Interviewer: The target is a cyanobacterial protein of the TIGR03792 family, with this sequence: MTVVWASTPVNAEATRNPQPSMVIEWLKFRVEPAQRDRYLAVDDEIWTSALESYPGFLDKTTWLDPNHDDEVIFVIAWATREQWKAIPEADLEQINQRFDAALGFDYEMLESREFNVPAK

The starting binder is a nanobody: QVQLVESGGGMVQPGGSLRLSCAASGFKSRVFFLSWVRRAPGKGPEWVSDILWSSDQTWYADSVKGRFTISRDNAKNTLYLQMNSLKPEDTALYYCARSLSMNVVGAGHWGQGTQVTVSS

Where does it sit?

Designer: All the structures and binding effects here are computed predictions, with no experiment behind them. Numbering runs sequentially along each chain. The binder's CDR1 and CDR2 loops lie along the target strand from E108 to S112, while CDR3 meets helical residues between target R81 and N96. Binder framework residues R39, P45, Y95 and W110 gather around W5 in the target's N-terminal tail.

Interviewer: The first candidate is L52F, in CDR2, where the leucine rests against target M109 and E111. What happens?

Designer: A large predicted loss against the starting design, which is our template, meaning the best design so far. The binder can no longer be placed reliably. An aromatic ring may be too bulky against this strand.

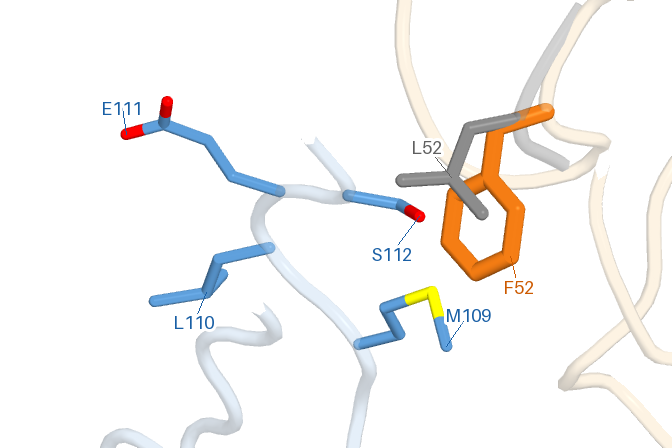
Binder L52F near target M109, E111 and S112, with the old side chain gray, the new one orange and target residues blue. Each close-up shows one of several predicted models, with close polar atoms joined by dashes; the description keeps to bonds found in a majority of the models.

Interviewer: In CDR3, L100 touches target L92, E93 and N96, and its backbone hydrogen-bonds to target E89. What about L100N?

Designer: The predicted loss is large, and no dependable arrangement emerges. Asparagine is close to leucine in size but polar, so it probably covers this helix face poorly.

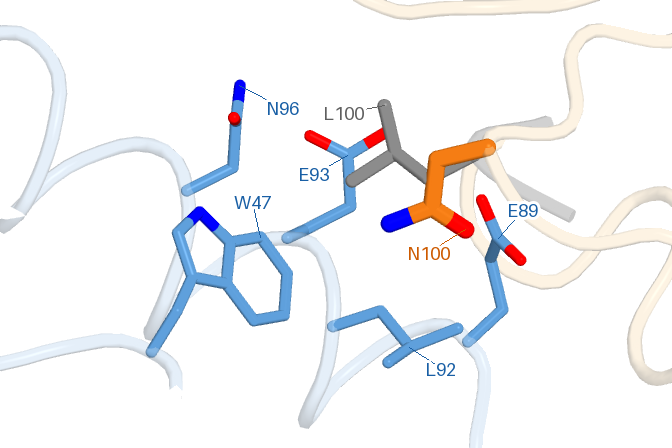
Binder L100N, overlaid on the earlier pose, near target E89, L92, E93 and N96.

Interviewer: Suppose R30K and L52Q come together. Binder R30 forms a salt bridge with target E108, and binder L52 meets target M109 and E111.

Designer: Together they bring a large predicted loss, with the binder's position uncertain. Lysine's shorter reach or glutamine's polarity could be responsible, but the two cannot be separated.

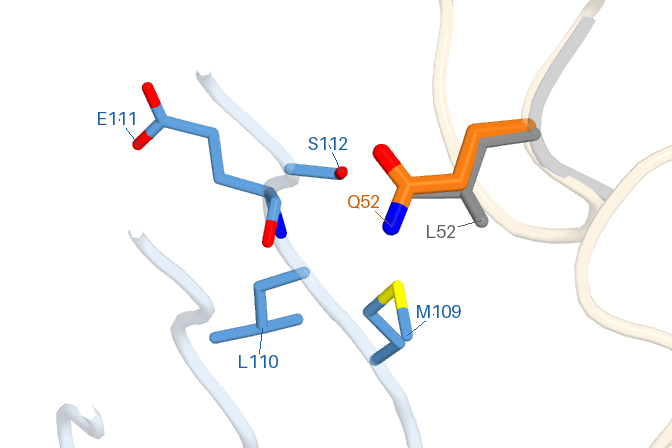
Binder L52Q, overlaid on the earlier pose, beside target M109 and E111.

Interviewer: Binder A107, in CDR3, only grazes target E89. How does A107Y fare?

Designer: It suffers a large predicted loss. There is no trustworthy complex to inspect, though I suspect tyrosine needs more room than the loop has beside the helix.

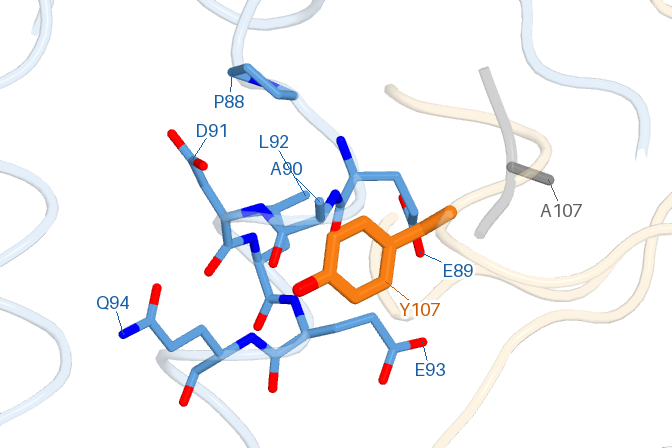
Binder A107Y, superimposed on the earlier pose, near target E89, A90 and E93.

Interviewer: Its neighbor G106 lightly brushes target W5 and E89. What does G106D do?

Designer: That is a large predicted loss too, without a clear placement. The new negative charge might repel target E89, or the loop might depend on glycine's flexibility.

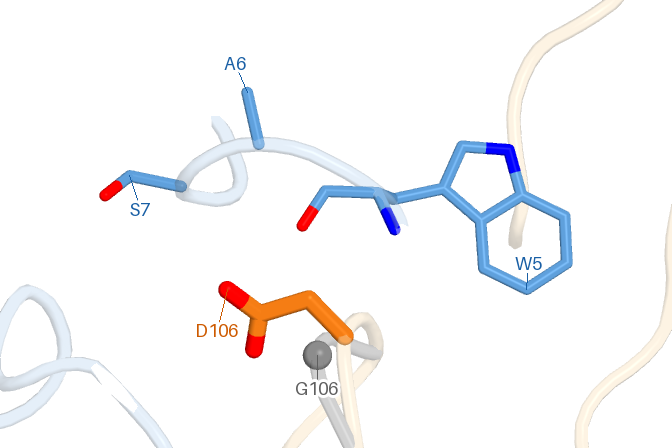
Binder G106D, overlaid on the earlier pose, near target W5, A6 and S7.

Interviewer: Binder S99 and G108 each make marginal contact with target E89. What comes of S99M with G108A?

Designer: A large predicted loss, and the binding geometry is unresolved. Both substitutions add bulk that could disturb the shape of CDR3, but neither can be blamed alone.

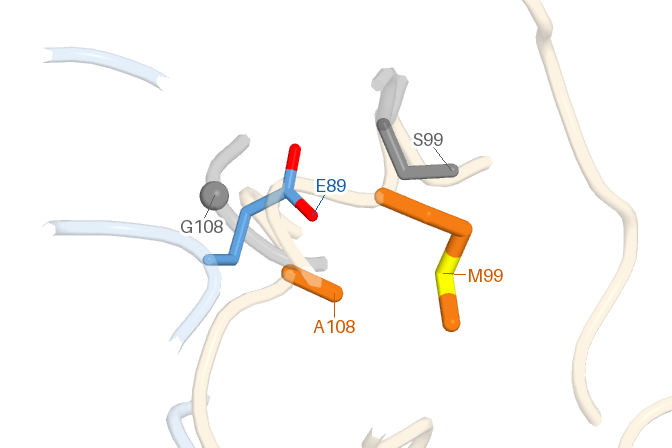
Binder S99M and G108A, superimposed on the earlier pose, with target E89.

Interviewer: Take V31N with L52I. In CDR1, V31 lies against target Y107, E108 and M109, while binder L52 contacts target M109 and E111.

Designer: The pair gives a large predicted gain and becomes the template. Binder N31 nestles against target F29 and Y107 and hydrogen-bonds to target N96. Binder I52 keeps the leucine's partners and adds target S112. Binder R30 also gains a salt bridge to target D100, contact with target Y107 and a backbone-to-backbone hydrogen bond with target M109. The loops seem to sit better along the strand, though neither substitution can take sole credit.

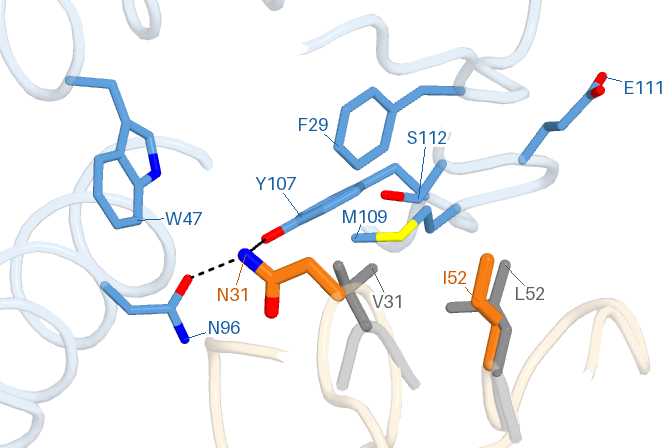
Binder V31N and L52I among target F29, N96, Y107, M109, E111 and S112.

Interviewer: On that template, what about S99P? The serine still has only a glancing contact with target E89.

Designer: The prediction is a large loss, with no reliable fit. Proline restricts the backbone and removes its amide hydrogen, so this position may matter mainly for shaping CDR3.

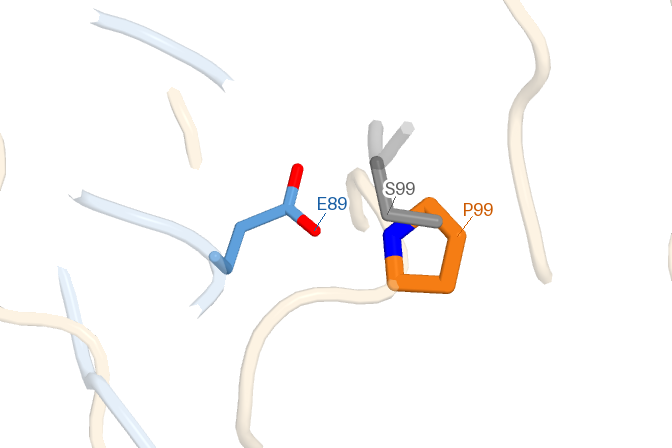
Binder S99P, overlaid on the earlier pose, with target E89.

Interviewer: Further along CDR3, M102 hydrogen-bonds through its backbone to target K85. How does M102R compare?

Designer: It yields a predicted gain and is carried forward. Binder R102 keeps the backbone bond and adds a salt bridge to target E114. That pairing apparently outweighs both the nearby positive charge of target R81 and a lost packing contact between binder R30 and target D106.

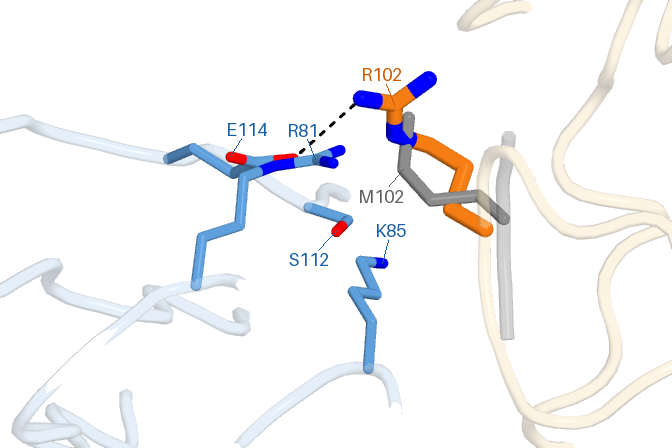
Binder M102R with target R81, K85, S112 and E114.

Interviewer: In CDR2, S55 touches target L110 and hydrogen-bonds to its backbone. What does S55T change?

Designer: The result is a predicted loss. Threonine preserves both contacts, but salt bridges from binder K28 to target D106 and from binder R30 to target D100 disappear, while other contacts form with target E108 and S112. The extra methyl may nudge the binder, although the contacts do not settle the cause.

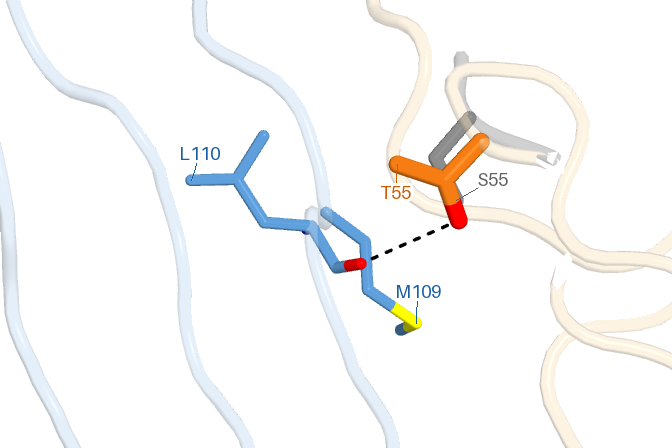
Binder S55T beside target M109 and L110.

Interviewer: And L100G? That leucine still covers target L92, E93 and N96, with its backbone bonded to target E89.

Designer: A large predicted loss follows, and the complex becomes uncertain. Since asparagine also loses here, the likely requirement is a hydrophobic side chain against the helix.

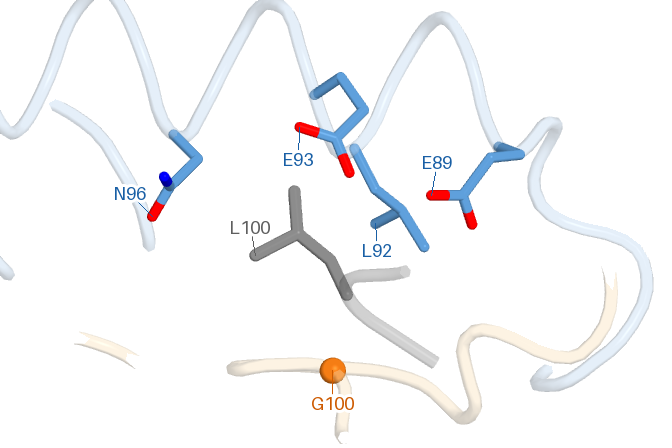
Binder L100G with target E89, L92, E93 and N96.

Interviewer: Binder Q57, in CDR2, leans on target E111 and hydrogen-bonds to the backbone of target S112. What happens with Q57S?

Designer: It comes out as a predicted loss. Serine hydrogen-bonds to target E111 but gives up the packing and the backbone bond. Glutamine's length probably lets it reach the strand's backbone.

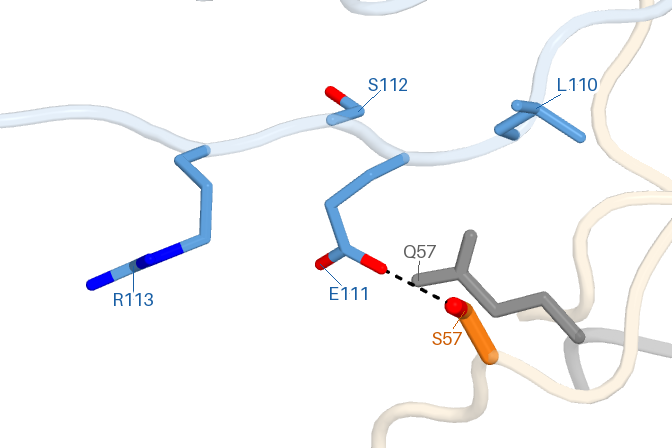
Binder Q57S beside target E111 and S112.

Interviewer: Back in CDR3, S101 scarcely reaches target E89 and L92. What does S101R bring?

Designer: Essentially no predicted change, so the template stays. Yet arginine hydrogen-bonds to the backbones of target W84, K85 and I87, lies against K85 and L92, and forms a salt bridge with E89. The cost of confining and partly burying a long, charged side chain may cancel those additions.

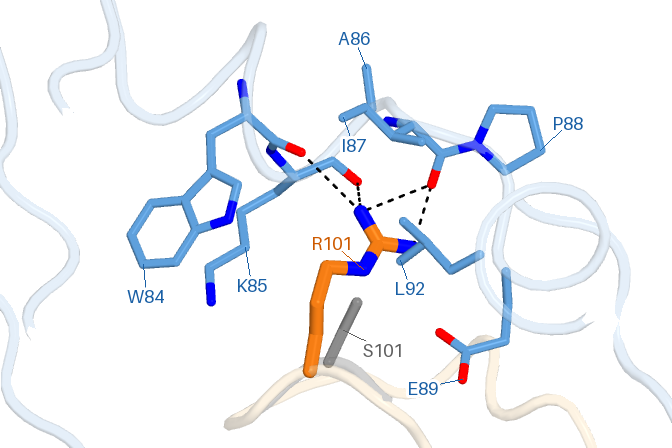
Binder S101R among target W84, K85, I87, E89 and L92.

Interviewer: Binder R102 pairs with target E114, sits near target R81 and bonds through its backbone to target K85. What about R102G?

Designer: Here the predicted loss is large. Glycine holds no lasting contact, and although binder S101 picks up backbone bonds to target K85 and E89, binder K28, N31 and Q57 each lose an interaction. Both methionine and arginine support the backbone bond, so a side chain here may also steady the loop.

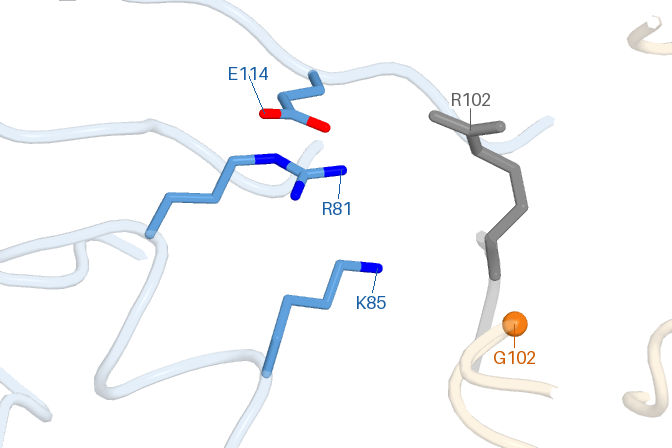
Binder R102G with target R81, K85 and E114.

Interviewer: At the start of CDR3, R98 makes a salt bridge with target E93. How does the R98Y candidate do?

Designer: It shows a large predicted loss. Tyrosine only skims target E89 and E93. CDR1 contacts also change, with binder S29 gaining hydrogen bonds while binder K28 and R30 lose salt bridges. The charge pair with target E93 probably anchors CDR3.

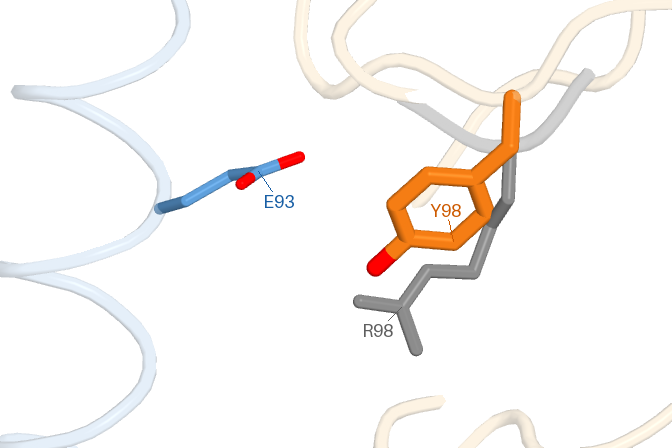
Binder R98Y facing target E93.

Interviewer: What if binder S55, which contacts target L110 and bonds to its backbone, takes the substitution S55G?

Designer: The prediction stays about level, and serine is retained. Glycine lets go of target L110, binder K28 loses its salt bridge, and binder R30 swaps target D100 for E108, while binder S29 bonds to target D100. Those new interactions may compensate. Threonine keeps the hydroxyl and still loses, so avoiding a branched side chain may matter more here than the hydrogen bond.

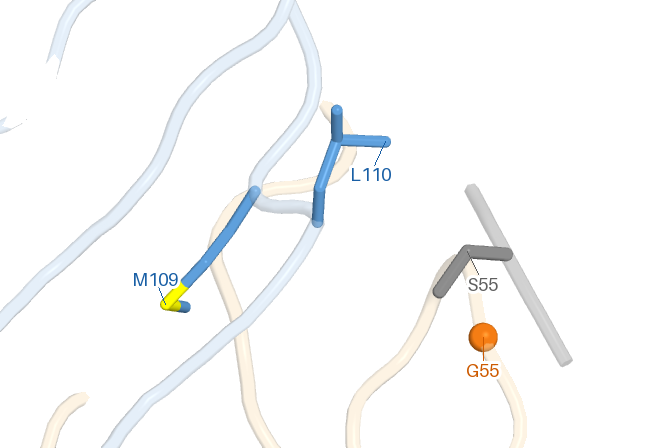
Binder S55G beside target M109 and L110.

Interviewer: Consider S101Q, replacing the serine that just brushes target E89 and L92.

Designer: That earns a predicted gain and joins the template. Glutamine hydrogen-bonds to target K85 and the backbone of target W84, and rests on target L92. Binder R102 adds a hydrogen bond to target S112, while binder N31 loses one to target Y107. Glutamine plausibly spans a gap that serine cannot, without arginine's cost in bulk and charge.

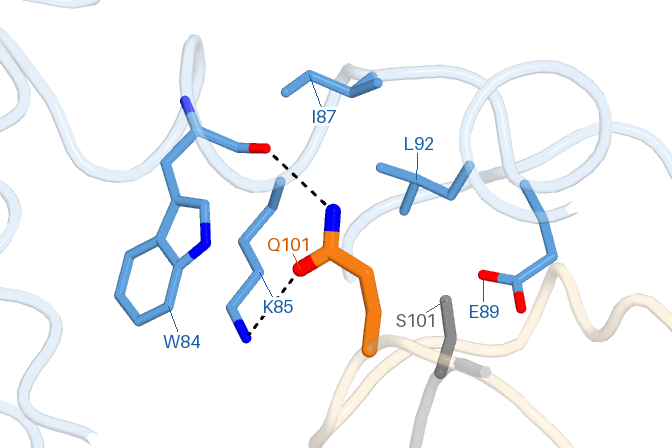
Binder S101Q among target W84, K85, E89 and L92.

Interviewer: How about V104T with G106N? Binder V104 grazes target K85, and binder G106 makes faint contact with target W5, A6, S7 and E89.

Designer: Predicted binding hardly moves, so neither is kept. Binder T104 has no persistent partner, and binder N106 only brushes target W5 and E89. Hydrogen bonds from binder R102 to target S112 and from binder N103 to target R81 vanish at little apparent cost. Tolerance of asparagine hints that charge is the trouble with G106D, although the template and accompanying substitution differ.

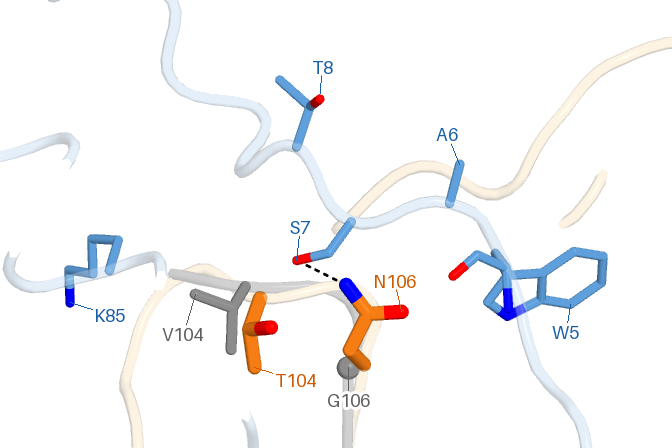
Binder V104T and G106N near target W5, A6, S7 and K85.

Interviewer: Which design is best overall?

Designer: The one carrying V31N, L52I, S101Q and M102R. It shows a large predicted gain over the start, with a confidently modelled interface. Its sequence is: QVQLVESGGGMVQPGGSLRLSCAASGFKSRNFFLSWVRRAPGKGPEWVSDIIWSSDQTWYADSVKGRFTISRDNAKNTLYLQMNSLKPEDTALYYCARSLQRNVVGAGHWGQGTQVTVSS

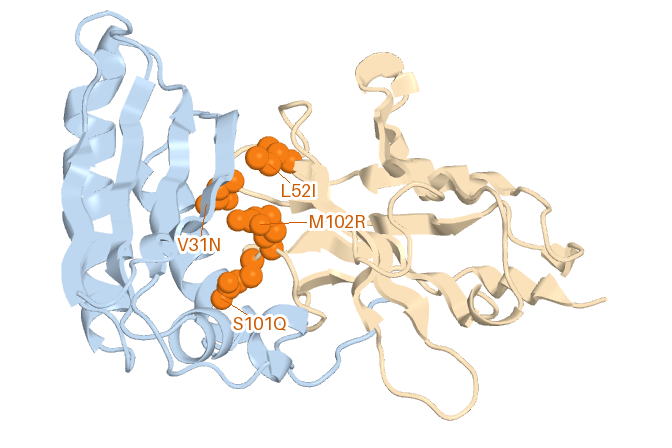
The whole final complex, with the target pale blue, the binder pale orange and side chains that differ from the start as orange spheres.

Interviewer: So what does this target want from a binder?

Designer: Along the strand, the predictions favor backbone hydrogen bonds and compact packing. Binder R30 pairs its backbone with target Y107 and M109, while binder S54, S55 and Q57 bond to the backbones of target M109, L110 and S112. Position 57 prefers glutamine's reach to serine's, and position 55 suits something small and unbranched. A small amide at binder 31 and isoleucine at 52 are favored as a pair. Nearby, positive binder K28 and R30 meet the acidic patch of target D100 and D106.

On the helical side, they favor arginine at binder 98 for target E93, hydrophobic leucine at 100 against target L92, and neutral glutamine at 101 reaching target W84 and K85. Arginine at binder 102 links across to target E114. Framework R39, Y95 and W110 hold target W5, though no candidate probes them.

The predictions argue against an aromatic ring at binder 52, 98 or 107, proline at 99, aspartate at 106, and stripping the side chain from 100 or 102. They also advise care with CDR3 residues that hardly touch the target, since these may shape the loop that presents the main contacts.